# Editing a nanobody against a bacterial tetraphosphatase

Our starting design is a nanobody, modelled against the symmetrical bis(5'-nucleosyl)-tetraphosphatase of Alkalispirochaeta. The structures and binding effects we will discuss all come from prediction, not from laboratory measurement.

Target: MSSFADMIPVIERLERELPRFLSPDRYSHTLRVRQVAEALGRRFSLPLLPVGLAALAHDLERDRSHSDLLSCARERGIPLARRDLAHPVLLHGPVAADRLRREYHVVDEAVLQAVRHHTLGHPCFAEPSHQVGQVLFVADFCDPLRASVDGAMQEEILALADLPCMVREVIARTRAIFGELEEPTEQLYARLNGVNGNGA

Starting nanobody: QVQLQESGGGLVQAGGSLRLSCAASGSISRIQSMTWYRQAPGKQREWVATMLENGETFYASSVEGRFTLSRDNAKNTVYLQMNSLKPEDTAVYYCNLQTDDDEYWGQGTQVTVSS

Predicted complex (target, then binder):
Amino acid sequence: MSSFADMIPVIERLERELPRFLSPDRYSHTLRVRQVAEALGRRFSLPLLPVGLAALAHDLERDRSHSDLLSCARERGIPLARRDLAHPVLLHGPVAADRLRREYHVVDEAVLQAVRHHTLGHPCFAEPSHQVGQVLFVADFCDPLRASVDGAMQEEILALADLPCMVREVIARTRAIFGELEEPTEQLYARLNGVNGNGA
Amino acid sequence: QVQLQESGGGLVQAGGSLRLSCAASGSISRIQSMTWYRQAPGKQREWVATMLENGETFYASSVEGRFTLSRDNAKNTVYLQMNSLKPEDTAVYYCNLQTDDDEYWGQGTQVTVSS
């Protein structure tokens, strides 16, 4: 059984290095997302080290140029969808997850998948072992200084009884704003509706 | 601080051509990409084409071979040359600019293709 204690040196390294990779505004966003994510982790009795690590790392590659993200994805064999050609910024999750594995030696799959898929979500977040992904997905939307999202909406989401409800509500609000959503987002929504509400 | 101005839309017969322009002005941080979207009445907004800062281009399958992106870096302007236009190309076309700091949208330009 792997120990979450192995994440402590990675977290400490990211705390030192992130200010060098990210603009001050992006770094401040990262810290706020970690704060929300850890509050959710405490509320739902989740291990805090994986939650904190995923939150710290989620935007690791966010400030790279779009051409650099595409070039990196091609060189590393990261799959490209047509949506990534339309919106190369979407690659910052997959590229960050690859870097965490290769350079920071993160082996925890729940953390890697949470980071990889934090922007659009993914059906794997519906698996019991991947609740870190649900936490990060909600926390990223609920950054209190997120300019595009109403604070009252964020409070309503965070007041819901469980993480699957919060994730579904984030997706529903995103659909109301943008209309059609990407396939992984809709698959996650459908998968969470298939989680039997009797166990809520 | 950044403003996008689309132009070049209009009415054209099927098989015709139009050239759209998207000019960016203001205090612009490093440009990452410029993207064209379109939205027909009653439909969802649809990706059309993207040009990256390094000049690389990508196209939706519905327009590939008919539409071509180009740019004039001296004017911070991206062009969408639309050839062999079809009635289903009728839409409002929107320019999207992504920079290091933010995302900007134009107000759109109408393209109408009559049969």

We number residues sequentially along each chain, without an antibody numbering scheme.

The nanobody sits on a largely helical patch. Its CDR2 covers target S67, L70, R74 and L85, while Q32, S33 and Q98 from the other loops meet target H66. The framework joins in, with W47 against target L85 and A86, and Y37 hydrogen-bonded to target H87.

Each variant is built from, and compared with, the best design so far, which we call the incumbent. Edits always refer to the nanobody.

## F58Y

We begin in CDR2 with F58Y, which is predicted to strengthen binding. Phenylalanine rests against target L70 and L85. Tyrosine keeps that packing and also lies against target R74, forming a hydrogen bond with it, while nanobody E56 loses its salt bridge to that arginine. A ring with a polar tip plausibly suits a hydrophobic patch with a charged rim. This becomes the incumbent.

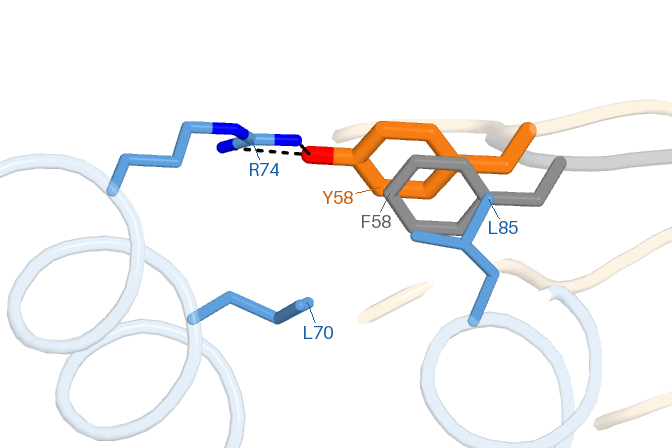
F58Y beside target L70, R74 and L85, with the old side chain gray, the new one orange and target residues blue. Each close-up shows one of several predicted models, with close polar atoms joined by dashes; some don't hold up in repeat predictions, and the text doesn't count them.

## E53D

Shortening a CDR2 acid with E53D is expected to reduce affinity. Glutamate hydrogen-bonds to target S65 and to the side chain and backbone of S67, and also packs against S67. Aspartate keeps the bonds to S67 but loses the rest, so reach seems to matter even when charge is unchanged. We keep glutamate.

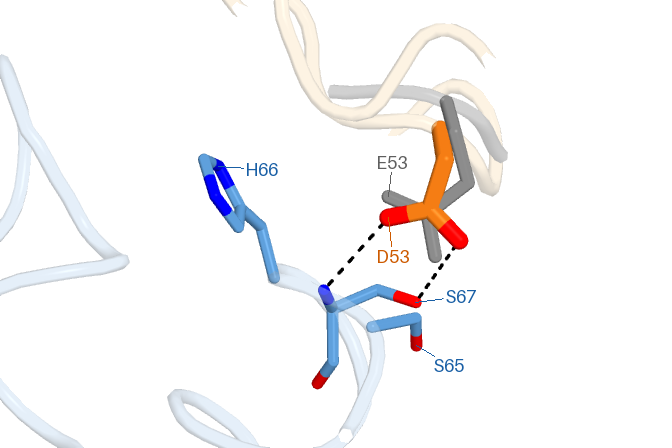
E53D with target S65, H66 and S67.

## R30K and S33A

Together, the CDR1 edits R30K and S33A are predicted to be advantageous. Arginine only grazes target D63, and lysine has no lasting contact. Alanine gives up serine's hydrogen bond to target H66 and just brushes it. These contacts don't explain the gain, and we cannot credit either edit alone. Both enter the incumbent.

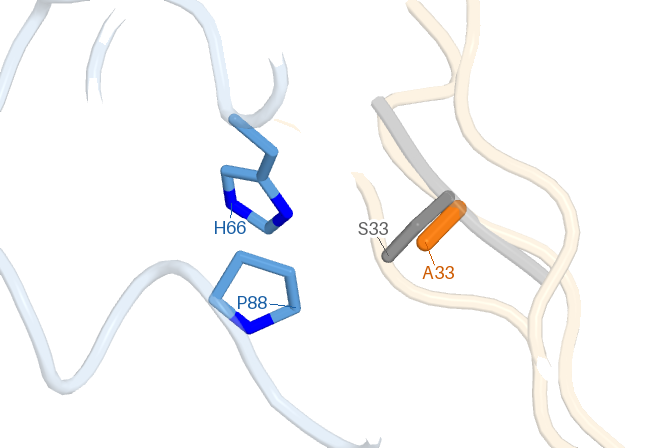
S33A with target H66 and P88.

## Y58F

Reverting with Y58F is predicted to leave binding about the same. The ring still packs against target L70, R74 and L85, though the hydrogen bond to R74 goes, as do some contacts of nanobody L52 and E53. So the hydroxyl looks dispensable in this background, and we should be cautious about attributing the earlier gain to its bond. Tyrosine stays.

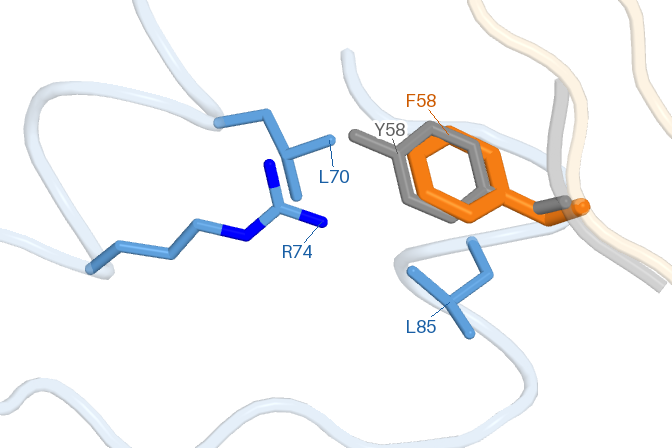
Y58F with target L70, R74 and L85.

## Y58D

With Y58D, the predicted effect is strongly negative. You might imagine aspartate pairing with target R74, but the model finds no reliable placement for the nanobody. Since both aromatic residues serve here, the likely loss is the ring covering target L70 and L85. The incumbent stands.

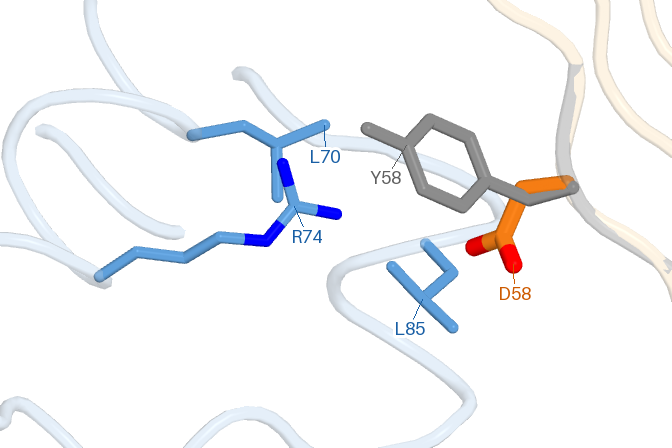
Y58D laid onto the earlier design's pose, with target L70, R74 and L85.

## L52Y

L52Y, also in CDR2, is predicted to bind far worse. Leucine nestles against target S67 and L70, whereas tyrosine leaves the docking uncertain. Perhaps the space is too tight for the ring. We retain leucine.

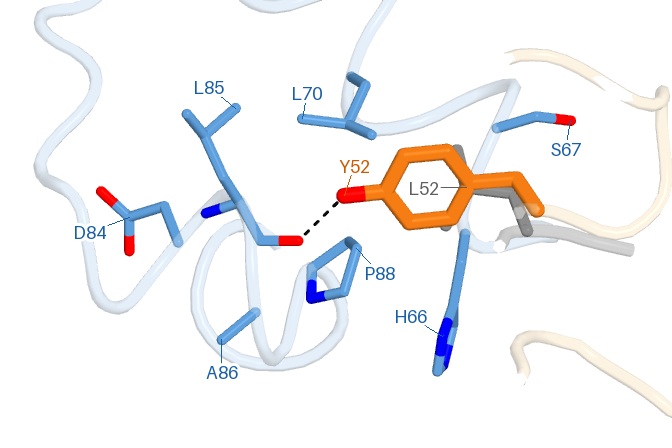
L52Y with target H66, S67, L70, D84, L85, A86 and P88.

## E56G and N96S

Combining E56G in CDR2 with N96S in CDR3 is expected to reduce affinity sharply. Position 56 has no stable target contact before or after, and position 96 loses only a glancing touch on target H87. The contacts don't account for this, though either edit might disturb a loop's shape. Neither is kept.

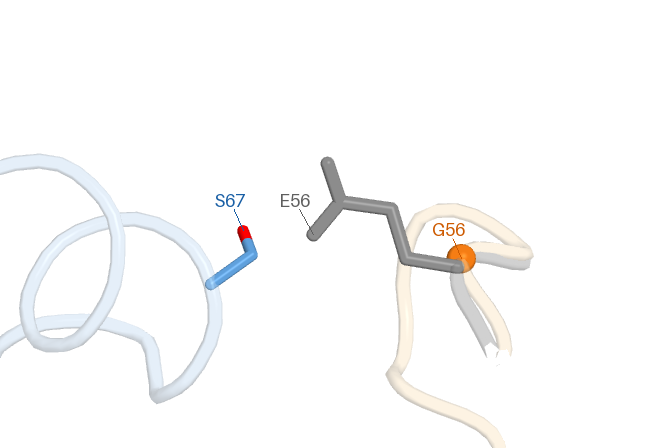
E56G with target S67.

## N54R and D100V

N54R in CDR2, paired with D100V in CDR3, is predicted to weaken binding greatly. Arginine packs against target S67, as asparagine does, and adds a salt bridge to target D68. Nanobody L52 and E56 gain contacts too. Meanwhile, valine loses aspartate's faint contact with target R26 and R62. Removing an acid near arginines may be costly, but we cannot separate the edits. Notice that added contacts need not mean a better design. We drop both.

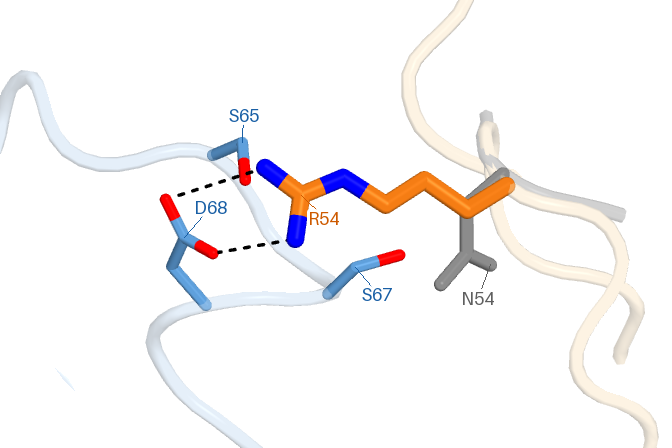
N54R with target S65, S67 and D68.

## Q32K

Back in CDR1, Q32K is predicted to be very damaging. Glutamine lies against target S65 and H66 and hydrogen-bonds to the H66 backbone. Lysine still touches H66, but bonds to the backbone of target R64 instead and brings its positive charge close to target R62. Repulsion is a reasonable suspect. Glutamine remains.

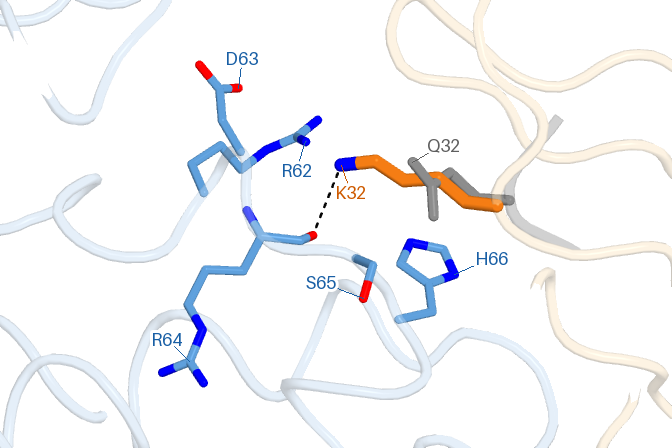
Q32K with target R62, D63, R64, S65 and H66.

## T35V

The CDR1 edit T35V is expected to enhance affinity. Threonine and valine are similar in shape, and each only skims target A86, so the contacts offer no explanation. Possibly a methyl suits these surroundings better than a hydroxyl. Valine joins the incumbent.

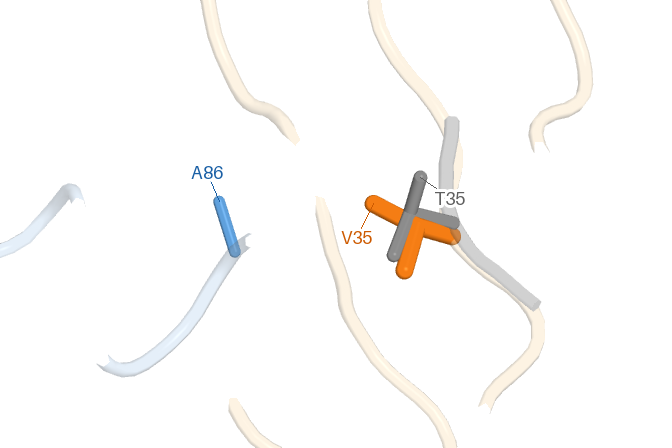
T35V with target A86.

## V35Y and T50N

For V35Y with the CDR2 edit T50N, the predicted effect is heavily negative. Tyrosine reaches target L70 and hydrogen-bonds to the backbone of target L85, and asparagine preserves threonine's bond to that backbone. But the nanobody now sits differently. Tyrosine's bulk may force the shift, although asparagine could contribute. We carry neither forward.

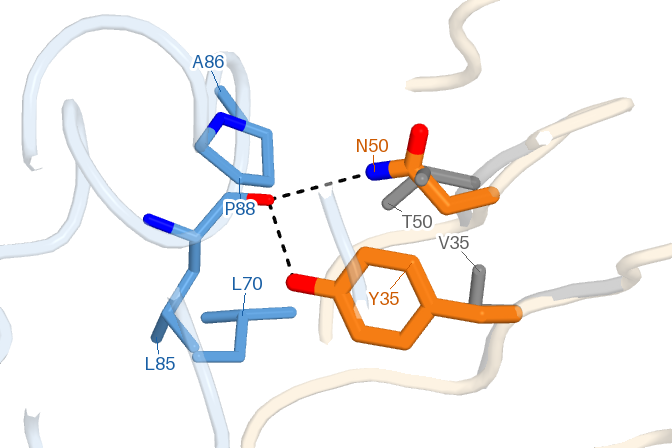
V35Y and T50N with target L70, L85, A86 and P88, the old binder laid onto the new pose.

## V35M

On its own, V35M is predicted to weaken binding severely. Valine's light touch on target A86 gives way to a complex the model cannot settle. Methionine is also hydrophobic, so we infer that this position needs a compact side chain. Valine stays.

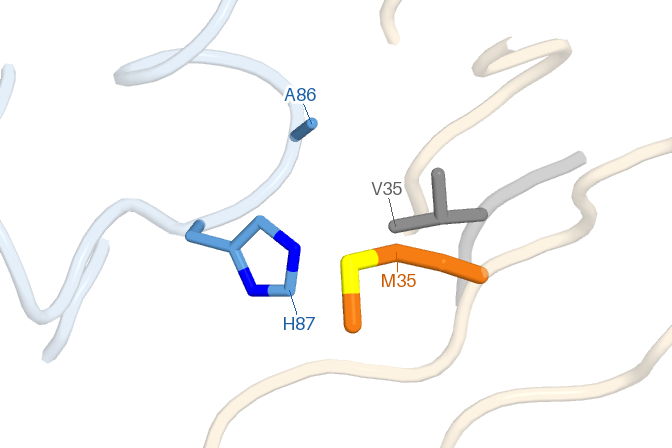
V35M with target A86 and H87.

## E53Q and D100L

The variant carrying E53Q and D100L is predicted to bind much worse. In the incumbent, E53 bonds to target S65 and S67, and D100 grazes target R62. With both acids neutralized, no dependable binding arrangement emerges. Either loss could be responsible, and we keep both acids.

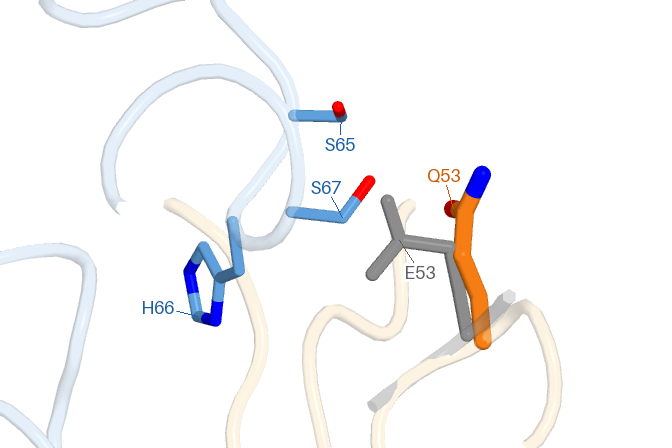
E53Q laid onto the earlier design's pose, with target S65, H66 and S67.

## L52D

A large drop in affinity is expected from L52D. Aspartate still meets target S67 but loses leucine's packing on L70. Nanobody N54 gains a hydrogen bond to target S67, while Q98 loses its bond to target H87. Taken with the tyrosine variant, this suggests a need for a medium-sized hydrophobic side chain. The incumbent is unchanged.

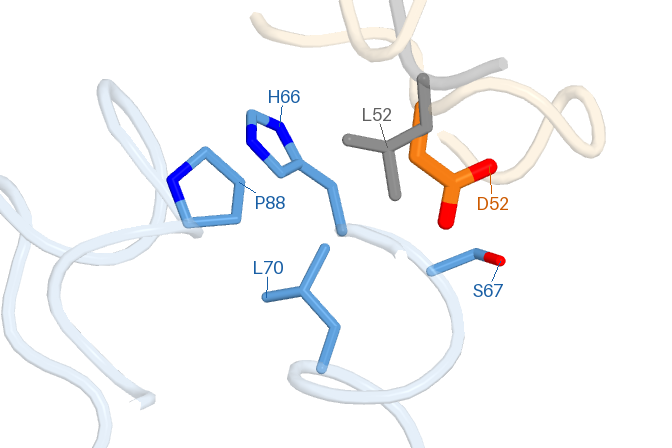
L52D with target H66, S67, L70 and P88.

## E53R

Reversing a charge with E53R is predicted to be highly damaging. Glutamate's hold on target S65 and S67 is replaced by an unresolved docking. Arginine mainly donates hydrogen bonds, so it probably cannot stand in for an acceptor here. Glutamate is retained.

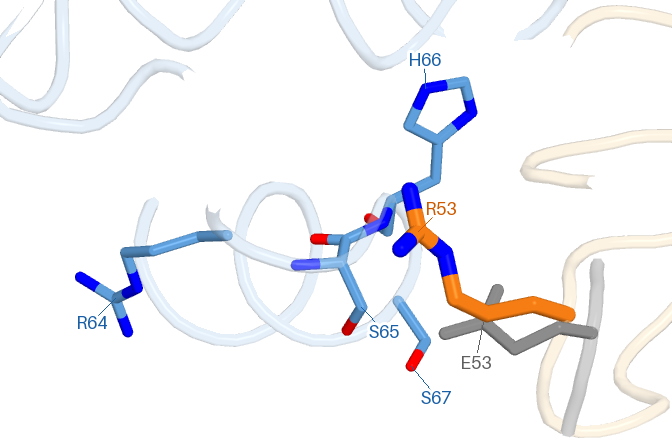
E53R laid onto the earlier design's pose, with target R64, S65, H66 and S67.

## What this target wants

The best design overall carries R30K, S33A, T35V and F58Y. It is predicted to bind far better than the start, with a confidently modelled interface.

Final nanobody: QVQLQESGGGLVQAGGSLRLSCAASGSISKIQAMVWYRQAPGKQREWVATMLENGETYYASSVEGRFTLSRDNAKNTVYLQMNSLKPEDTAVYYCNLQTDDDEYWGQGTQVTVSS

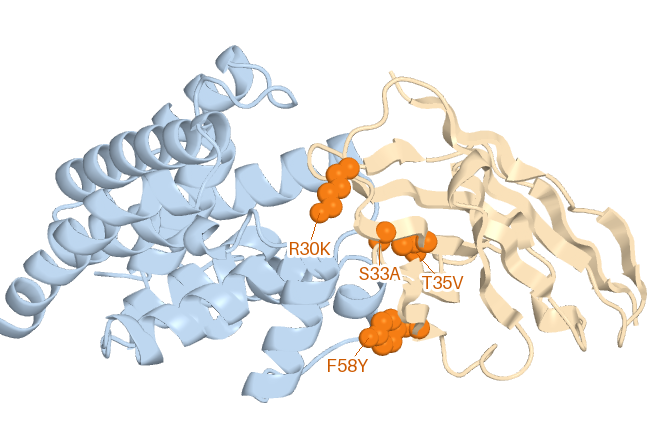
The final complex, with the target pale blue, the nanobody pale orange and side chains that differ from the start as orange spheres.

The predictions favor an aromatic ring at nanobody position 58, over target L70, R74 and L85, and leucine at 52, against target S67 and L70. They favor glutamate at 53, long enough to reach both target S65 and S67, neutral glutamine at 32 beside target H66, and compact valine at 35. Lysine at 30 and alanine at 33 are supported only as a pair.

Nanobody W47 and T50 also hold the target around L85, while Y37, Q98 and E103 engage target H87, though none of these is edited alone.

The predictions argue against bulk at 35 or 52, acids at 52 or 58, and positive charge at 32 or 53. More tentatively, since the evidence comes from paired edits, they favor leaving N54, E56, N96 and D100 as they are.